The target is a pseudouridine synthase from Gammaproteobacteria, possibly just one domain of the enzyme, and the binder is a 124-residue nanobody. Both chains are numbered sequentially, without an antibody numbering scheme.

Target sequence: RVYDLIVYGNIIAGGTIDEPIKRHPVDRVKMAVLPGGKEAVTHYNVKERFQHFTRIQARLETGRTHQIRVHFSYLGYGLVGDQVYMPRVRMPAGASQLLDDTLRGFKRQALHAAKLGLVHPRTKQDMMFEAPWPEDFSQLVDVLRSENAAY

Starting nanobody: QVQLVESGGGLVQAGDSLRVSCAGSGFTFSDYDLGWFRQAPGKEREFVASINFRRVTSYADSVRGRFTISRDNAESMMYLQMNSLKPEDTAVYYCAAWRPPTEDDPDVTQEFYWGQGTQVTVSS

Predicted starting complex, target first:
């Protein structure tokens, strides 16, 4: 599976996060990277750079609960809009009113399943389905691009 | 004051190995992502390798499998082991450090800190 996501900060290069995940020992809402967790492997590459944000493409070998959200939070680059792992909205210095409003209004993790591999039920062929961005994700990207162009 | 000082550059022959080092001071080394960049004459500075504060590594395609980045947080040192060197690896190698945008900072702006560079020259 392939996901598009937007994180706070600038990730310089792609990589692999190979860290086990289990339920957080204190906060029952959270999962965490901890020894003794289940195997979790996330590959990623940079797709688009904004001045203070990065659009990432992630490819999962495993499908653990909150895997992308937990792995990128562990890396120090949490997802825009994530109410669990990045609950406090962060602003870059000099953010426009439009960017401020957009970030404050984005109330879910900026994460989208971009590609899904399926086996066709009749032909038994491997198939790849691409999903267009939801409107909120598209609007977030448009705003981030407009801020980047001002630079 | 943040300082990064590279060392270990030099002249080597193609096929040789060389290890360059970066000493960091003036910051909490273990909180920072670290990286190596290089600039050859007439070319733009390019990414070589990085190691996240959680020790997640990344490599440029041109060096993958030949170069290994590592960090020693206790000694505030970062290393780049360069094996199977090629003339194309000739460049000034720069150490860099930057802090991920973590939870207690209300500002997502990241500052990059750079060393002065160390020359690596690979002859045929």
């Amino acid at each position: 599976r392939v996901y598009d996501l937007i994180v706070y900060g600038n990730i310089i290069a792609g990589g692999t996060i190979d860290e086990p995940i289990k339920r957080h020992p204190v906060d029952r809402v959270k999962m965490a990277v901890l020894p003794g967790g289940k195997e979790a492997v996330t590959h990623y590459n940079v797709k688009e750079r904004f001045q203070h944000f990065t659009r990432i493409q992630a490819r999962l070998e495993t499908g653990r609960t909150h895997q992308i959200r937990v792995h990128f939070s562990y890396l120090g680059y949490g997802l825009v809009g994530d109410q669990v792992y990045m609950p406090r909205v962060r602003m870059p210095a000099g953010a426009s009113q439009l960017l401020d409003d957009t970030l404050r209004g984005f109330k879910r993790q900026a994460l989208h399943a971009a590609k899904l591999g399926l086996v066709h039920p009749r032909t038994k062929q491997d198939m790849m389905f691409e999903a267009p961005w939801p409107e909120d994700f598209s609007q977030l990207v448009d705003v981030l691009r407009s801020e980047n162009a001002a630079y | 004051q943040v300082q990064l000082v590279e060392s270990g550059g030099g002249l080597v022959q193609a096929g040789d190995s060389l290890r360059v080092s970066c000493a960091g001071s003036g910051f909490t080394f273990s909180d920072y992502d670290l990286g190596w960049f290089r600039q050859a004459p007439g070319k733009e500075r390019e990414f070589v390798a990085s190691i996240n504060f959680r020790r997640v590594t990344s490599y440029a395609d041109s060096v993958r499998g030949r170069f290994t980045i590592s960090r020693d947080n206790a000694e505030s040192m970062m290393y780049l082991q360069m094996n199977s060197l090629k003339p194309e690896d000739t460049a000034v190698y720069y150490c860099a450090a930057w802090r991920p945008p973590t939870e207690d900072d209300p500002d997502v702006t990241q500052e990059f800190y750079w060393g002065q560079g160390t020359q690596v020259t690979v002859s045929s």

The site on the target spans a strand and loop running from Y8 to T16, a helix end and loop from Y74 to G78, and a further loop around R90 to A93. It mixes hydrophobic and aromatic side chains with accessible backbone. At the start, the nanobody's CDR2 sits against target Y74 and L75, its framework covers I12 and A13, and its CDR3 reaches across Y77 and Y8 to R90.

All structures and outcomes here are computed predictions, and none has been checked by experiment. Each variant is compared with the parent, the best design up to that point.

## Variant 1: P106D, E111K, F112Y

With the CDR3 replacements P106D, E111K and F112Y, the nanobody is expected to be a stronger binder. P106 only grazes target R90 and M91, whereas D106 forms a backbone hydrogen bond to R90. Y112 rests on target I12 as the phenylalanine does, and position 111 has no lasting contact either way. The new bond may help, but the three effects cannot be separated. This variant becomes the parent.

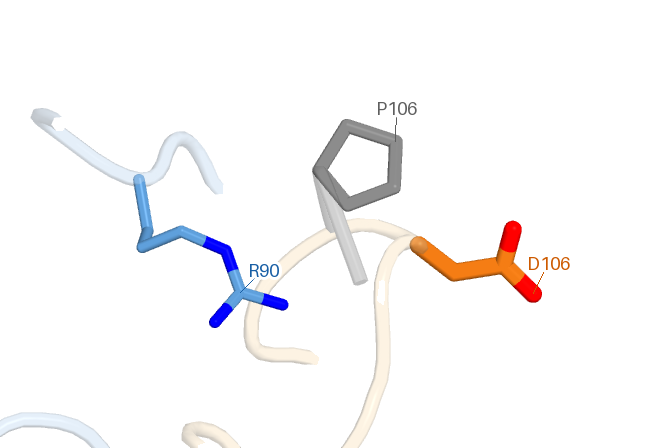
P106D beside target R90, with the old side chain gray, the new one orange and target residues blue. The close-ups each come from a single predicted structure, whose polar contacts are dashed; only those that persist from model to model count as bonds in the text.

## Variant 2: D105Y

D105Y in CDR3 leaves predicted binding about the same. The aspartate lies at the fringe of target R88 and R90, while the tyrosine hydrogen-bonds to R90 through its backbone. Binder T102 also gains a backbone bond to R90, and E103 meets target P87. These additions bring no net benefit, so the parent stays.

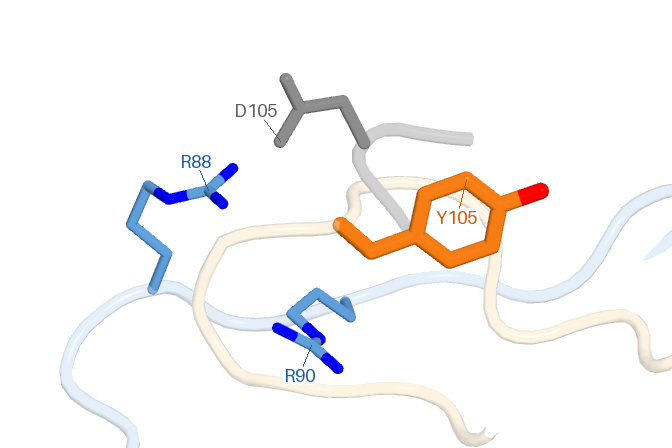
D105Y with target R88 and R90.

## Variant 3: N52L

The CDR2 replacement N52L is predicted to improve binding. Asparagine lies against target L75 and hydrogen-bonds to its backbone. Leucine keeps only the packing, which suggests that a well-fitting hydrophobic partner for L75 is worth more than that bond. The neighbors adjust too: binder R54 gains L75, V56 moves from L75 to target T16, F53 leaves G76, and T102 reaches Y8. N52L is carried forward.

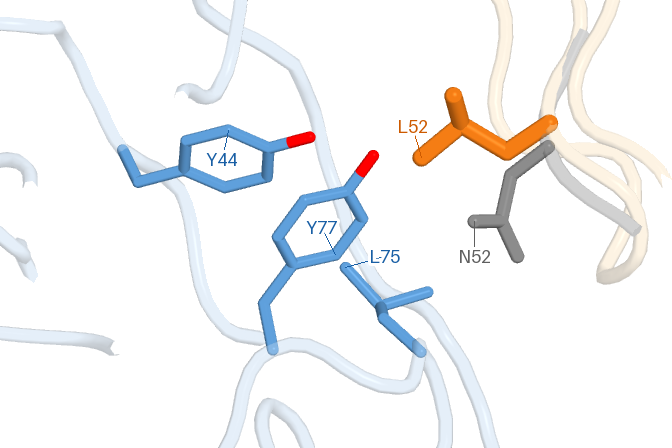
N52L among target Y44, L75 and Y77.

## Variant 4: P101F

Making P101F in CDR3 gives a variant that is far inferior by the score. Proline nestles against target Y8, G9 and Y77, while phenylalanine keeps Y8 but trades the others for M86. Next door, binder T102 loses Y8 and its hydrogen bonds to the target G76 backbone. The ring is probably too bulky here and displaces the loop, a cost that a new contact between binder V108 and target H52 does not offset.

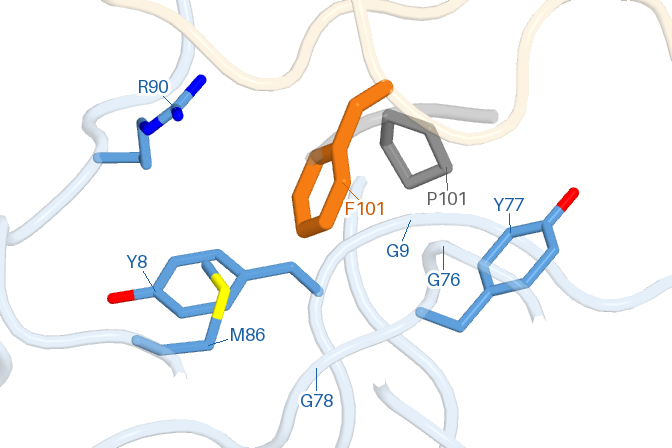
P101F with target Y8, G9, G76, Y77, G78, M86 and R90.

## Variant 5: L52M, R54Q, D107L

Together, L52M and R54Q in CDR2 and D107L in CDR3 are predicted to impair binding severely. Locally, little looks amiss: M52 still lies on target L75, Q54 bonds to the backbone of Y74 and L75, and L107 reaches Y8 and P92 where the aspartate had only glancing contacts. However, binder F53, V56 and S58 lose their packing on target L75, T16 and A13, respectively. CDR2 may be seated less well, though no single replacement can be blamed.

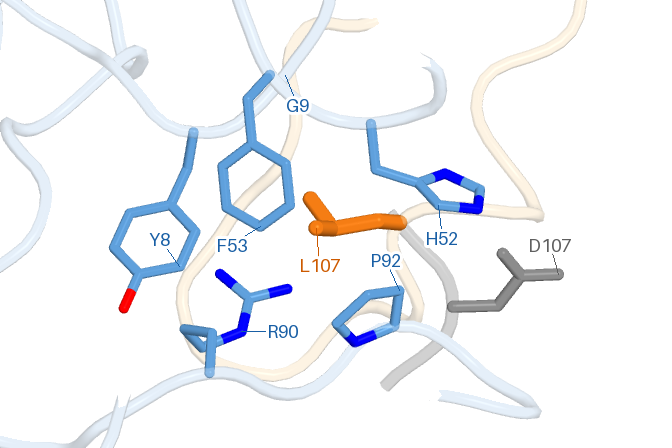
D107L, with the old binder laid onto the new pose, near target Y8, G9, H52, F53, R90 and P92.

## Variant 6: F53R, T102S, D106P

The combination of F53R, T102S and D106P is about level with the parent by the score. In CDR2, R53 merely brushes target L75, which the phenylalanine rests on. In CDR3, S102 replaces threonine's contacts with target Y8, M86 and G76 with a backbone bond to R90, and P106 gives up the parent's salt bridge to R88. The contacts do not explain why these losses cost so little. The parent is retained.

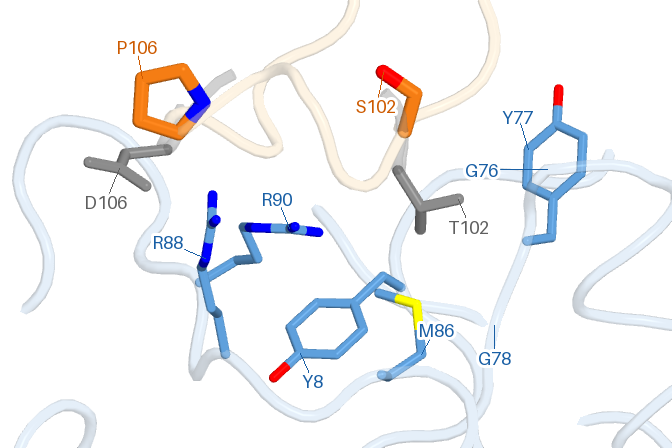
T102S and D106P with target Y8, G76, Y77, G78, M86, R88 and R90.

## Variant 7: D33L, F53Y, D107V

A nanobody carrying D33L, F53Y and D107V is expected to be a much weaker binder. In CDR1, D33 hydrogen-bonds to target Y77, and leucine can only lean against it. Y53 adds target Y74 to its L75 contact and V107 settles on A93, but binder R54 loses its hold on Y74 and L75. Both the missing Y77 bond and the detached R54 are plausible causes.

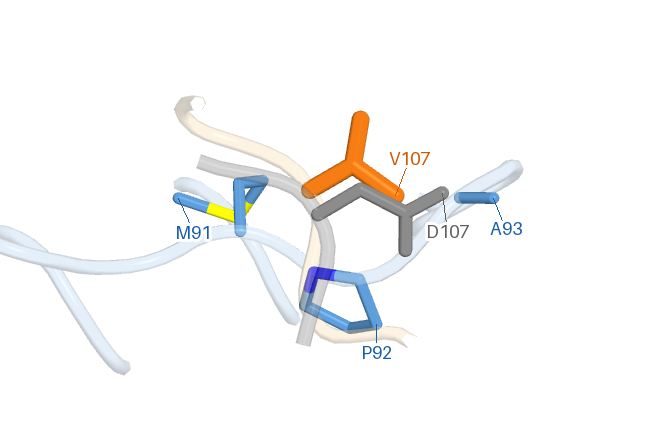
D107V beside target M91, P92 and A93.

## Variant 8: P101K, D106E, D107G

P101K, D106E and D107G, all in CDR3, are predicted to impair binding greatly. K101 makes backbone bonds to target G76 and R90 but loses proline's packing on Y8 and Y77. E106 keeps the negative charge without keeping the R88 salt bridge, and G107 remains peripheral. Binder T102 again comes off target Y8, as with P101F, which hints that a long side chain at 101 is hard to accommodate.

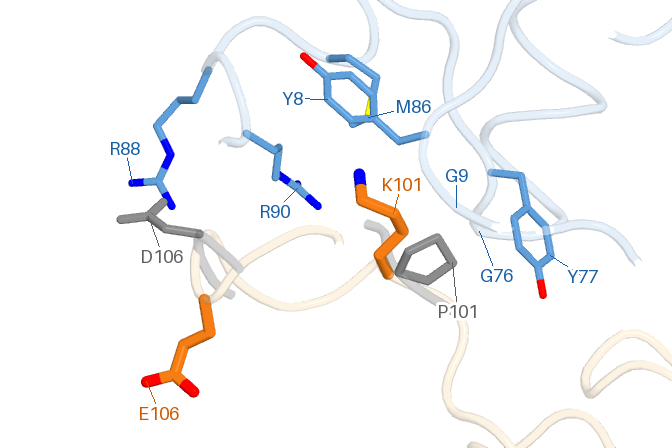
P101K and D106E with target Y8, G9, G76, Y77, M86, R88 and R90.

## Variant 9: P101A, D106G, T109S

The CDR3 set P101A, D106G and T109S is superior by the score. Alanine preserves the packing on target Y8 and Y77 and adds a backbone-to-backbone bond with G76; unlike proline, it has an amide hydrogen to donate. Binder T102 gains bonds to the backbone of target Y77 and G78. S109 exchanges threonine's contact with target H52 for a bond to the A93 backbone, while G106 drops the R88 salt bridge.

A closer fit along the target backbone may account for the gain, although no replacement is tested alone. All three enter the new parent.

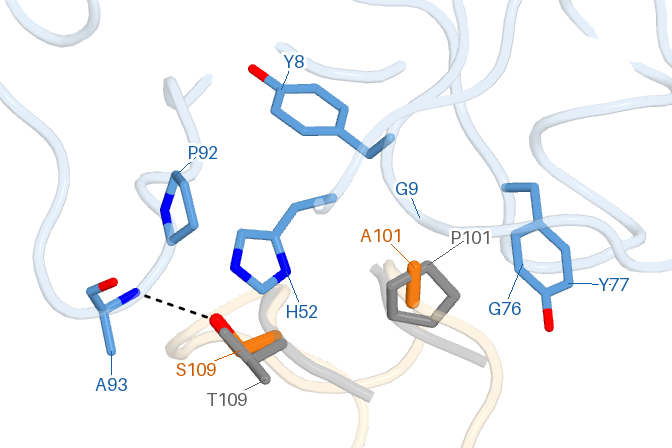
P101A and T109S with target Y8, G9, H52, G76, Y77, P92 and A93.

## Variant 10: S109Y

S109Y is expected to make a weaker binder. Serine hydrogen-bonds to the backbone of target A93, whereas tyrosine finds no stable partner. A short hydroxyl side chain seems to suit this spot, and the large ring probably cannot place its own hydroxyl there.

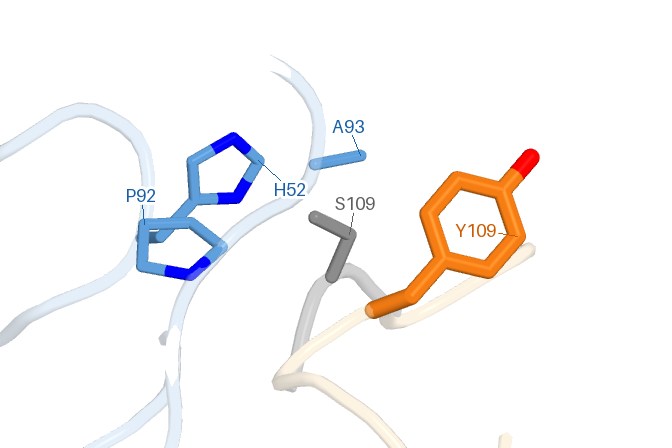
S109Y near target H52, P92 and A93.

## Variant 11: L52F, S58F, P100S

With L52F and S58F in CDR2 and P100S in CDR3, the variant is far inferior by the score. No reliable binding arrangement emerges, so only the parent's contacts can guide us. There, L52 sits on target L75, S58 lies against A13 and bonds to the G14 backbone, and P100 covers G76 and Y77. The added rings could crowd CDR2, and serine offers less nonpolar surface than proline.

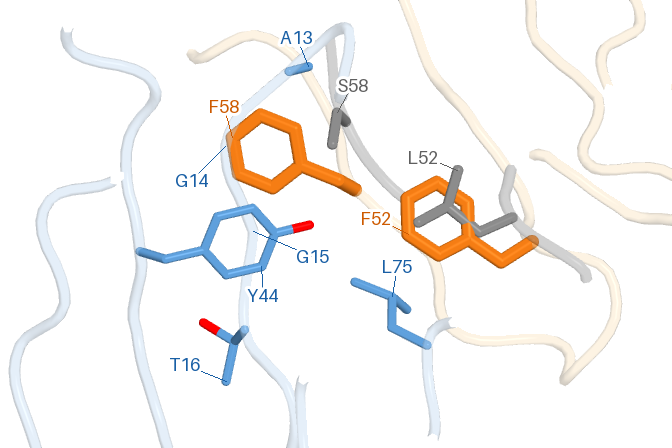
S58F and L52F with target A13, G14, G15, T16, Y44 and L75.

## Variant 12: F53Y, V56K, D105P

Predicted binding falls sharply with F53Y, V56K and D105P, and the placement of the nanobody becomes uncertain. In the parent, F53 touches target L75, V56 fits against G15 and T16, and D105 skims R90. A long, charged lysine may suit valine's spot poorly, or proline may distort CDR3, but neither idea is tested separately.

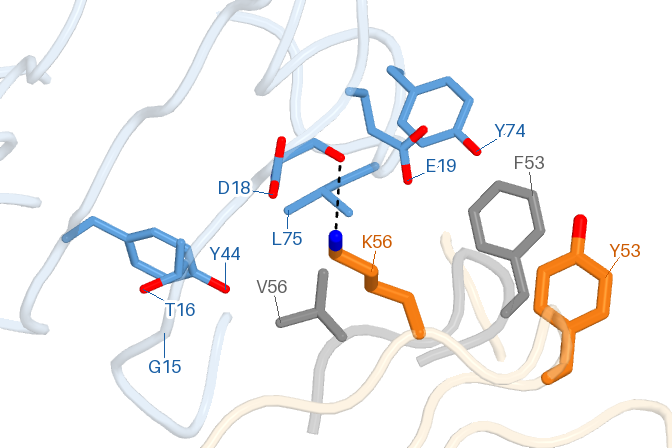
V56K and F53Y with target G15, T16, D18, E19, Y44, Y74 and L75.

## Variant 13: F53W

F53W makes no appreciable difference to predicted binding. Tryptophan keeps phenylalanine's packing on target L75 and adds a hydrogen bond to its backbone. This CDR2 position apparently has room for a larger ring without rewarding it, and the parent keeps F53.

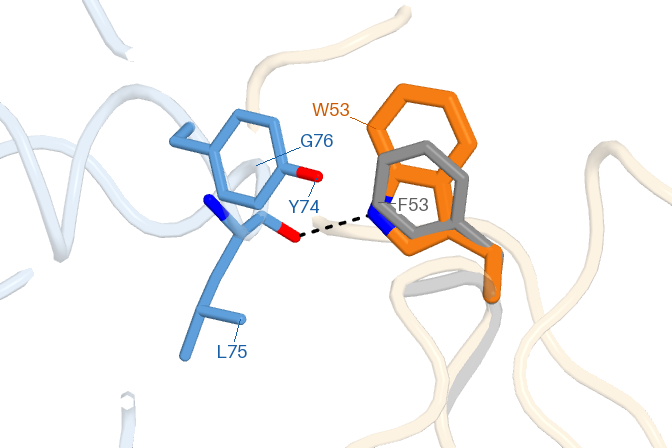
F53W beside target Y74, L75 and G76.

## Variant 14: V56D

The single replacement V56D is expected to yield a far weaker binder. Valine lies on target G15 and T16, while aspartate shifts onto L75, and binder R54 loses its own L75 contact. A carboxylate is costly to remove from water and is a poor partner for leucine. The acidic target residues D18 and E19 may also disfavor it.

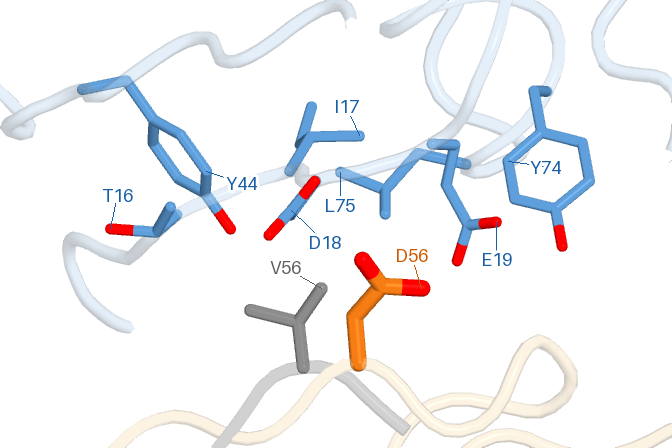
V56D with target T16, I17, D18, E19, Y44, Y74 and L75.

## Variant 15: D33A, V108T, Q110T

D33A in CDR1, with V108T and Q110T in CDR3, is predicted to impair binding heavily. The modelled complex is too uncertain to show new contacts. In the parent, D33 and Q110 both hydrogen-bond to target Y77, Q110 also bonds to the N10 backbone, and V108 sits among Y8, R90 and P92. Alanine cannot make aspartate's bond, and threonine is shorter than glutamine and more polar than valine, so any of the three could contribute.

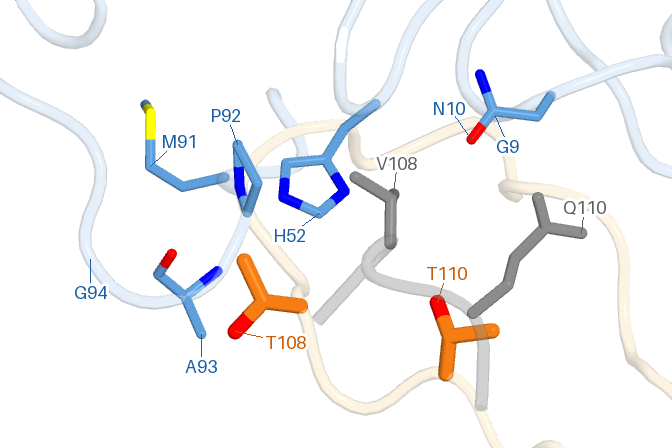
V108T and Q110T, laid onto the parent's pose, with target G9, N10, H52, M91, P92, A93 and G94.

## Variant 16: L52V

L52V is inferior by the score. Leucine packs against target L75, but the shorter valine hardly reaches it, and binder R54 loses L75 too. Taken with N52L, this suggests that the position needs reach as well as hydrophobicity.

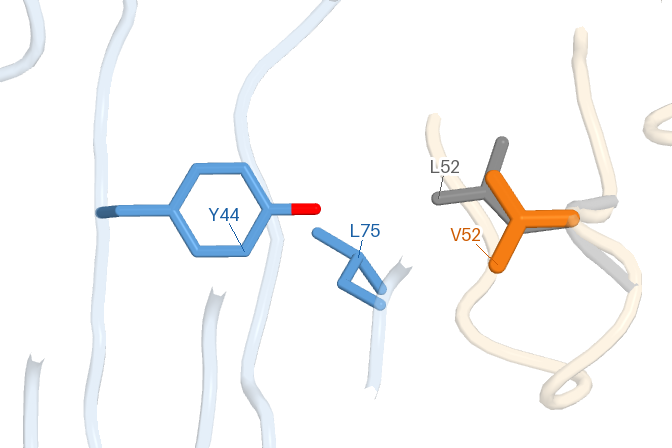
L52V with target Y44 and L75.

## Variant 17: P100V, G106L, Y112E

Combining P100V, G106L and Y112E in CDR3 gives what is expected to be a much weaker binder. V100 keeps target G76 but loses Y77, and E112 abandons the tyrosine's packing on I12. Binder W98 loses its bond to target Y77, and A101 its bond to G76. L106 gains contacts with target R88 and M91, but these outlying gains apparently cannot make up for a loosened center.

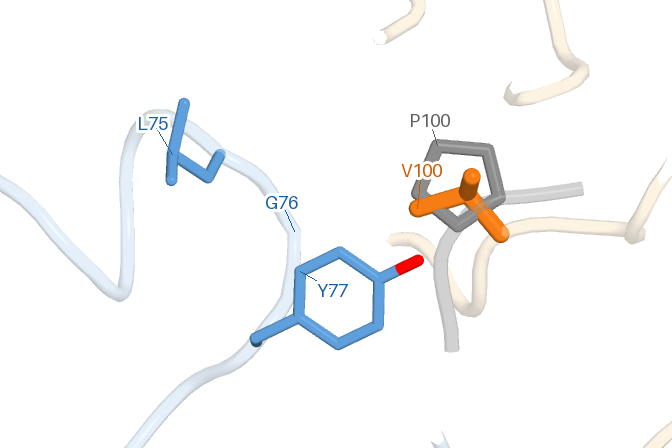
P100V with target L75, G76 and Y77.

## The resulting design

Variant 9 is the best design overall and is far superior to the start by the score, with a confidently modelled interface. It differs from the starting nanobody by N52L, P101A, P106G, T109S, E111K and F112Y.

Final sequence: QVQLVESGGGLVQAGDSLRVSCAGSGFTFSDYDLGWFRQAPGKEREFVASILFRRVTSYADSVRGRFTISRDNAESMMYLQMNSLKPEDTAVYYCAAWRPATEDDGDVSQKYYWGQGTQVTVSS

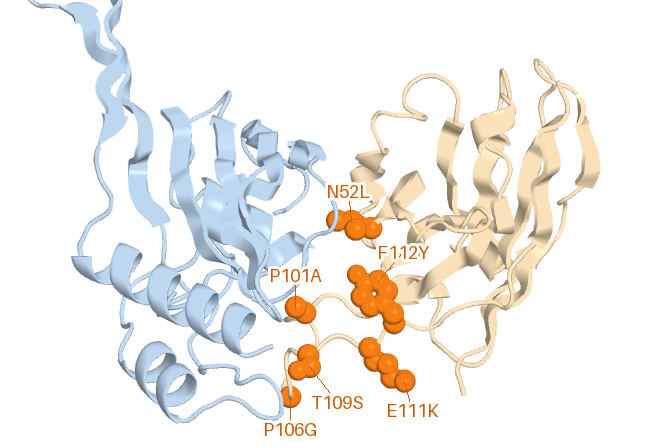
The whole final complex, with the target pale blue, the binder pale orange and side chains that differ from the start as orange spheres.

## What the target wants

In CDR2, the predictions favor leucine at 52 against target L75 and a compact, nonpolar valine at 56 against G15 and T16. In CDR3, they favor a small residue at 101, which seems to let it and T102 follow the target backbone from G76 to G78, and serine at 109 for the A93 backbone.

The favored design also surrounds target Y77 with hydrogen bonds from binder D33, W98 and Q110 and packing from P100. Binder F47, W98 and Y112 cover target I12, V108 fills the space by Y8 and P92, and R54 and S58 bond to the target backbone. These roles are less certain, since those residues change only in combinations or not at all. Positions 53, 105 and 106 tolerate some variety, and extra contacts there need not help.

The predictions argue against bulky side chains at 101 and 109, a shortened or polar one at 52, aspartate at 56, and combinations that strip hydrogen-bond partners from target Y77.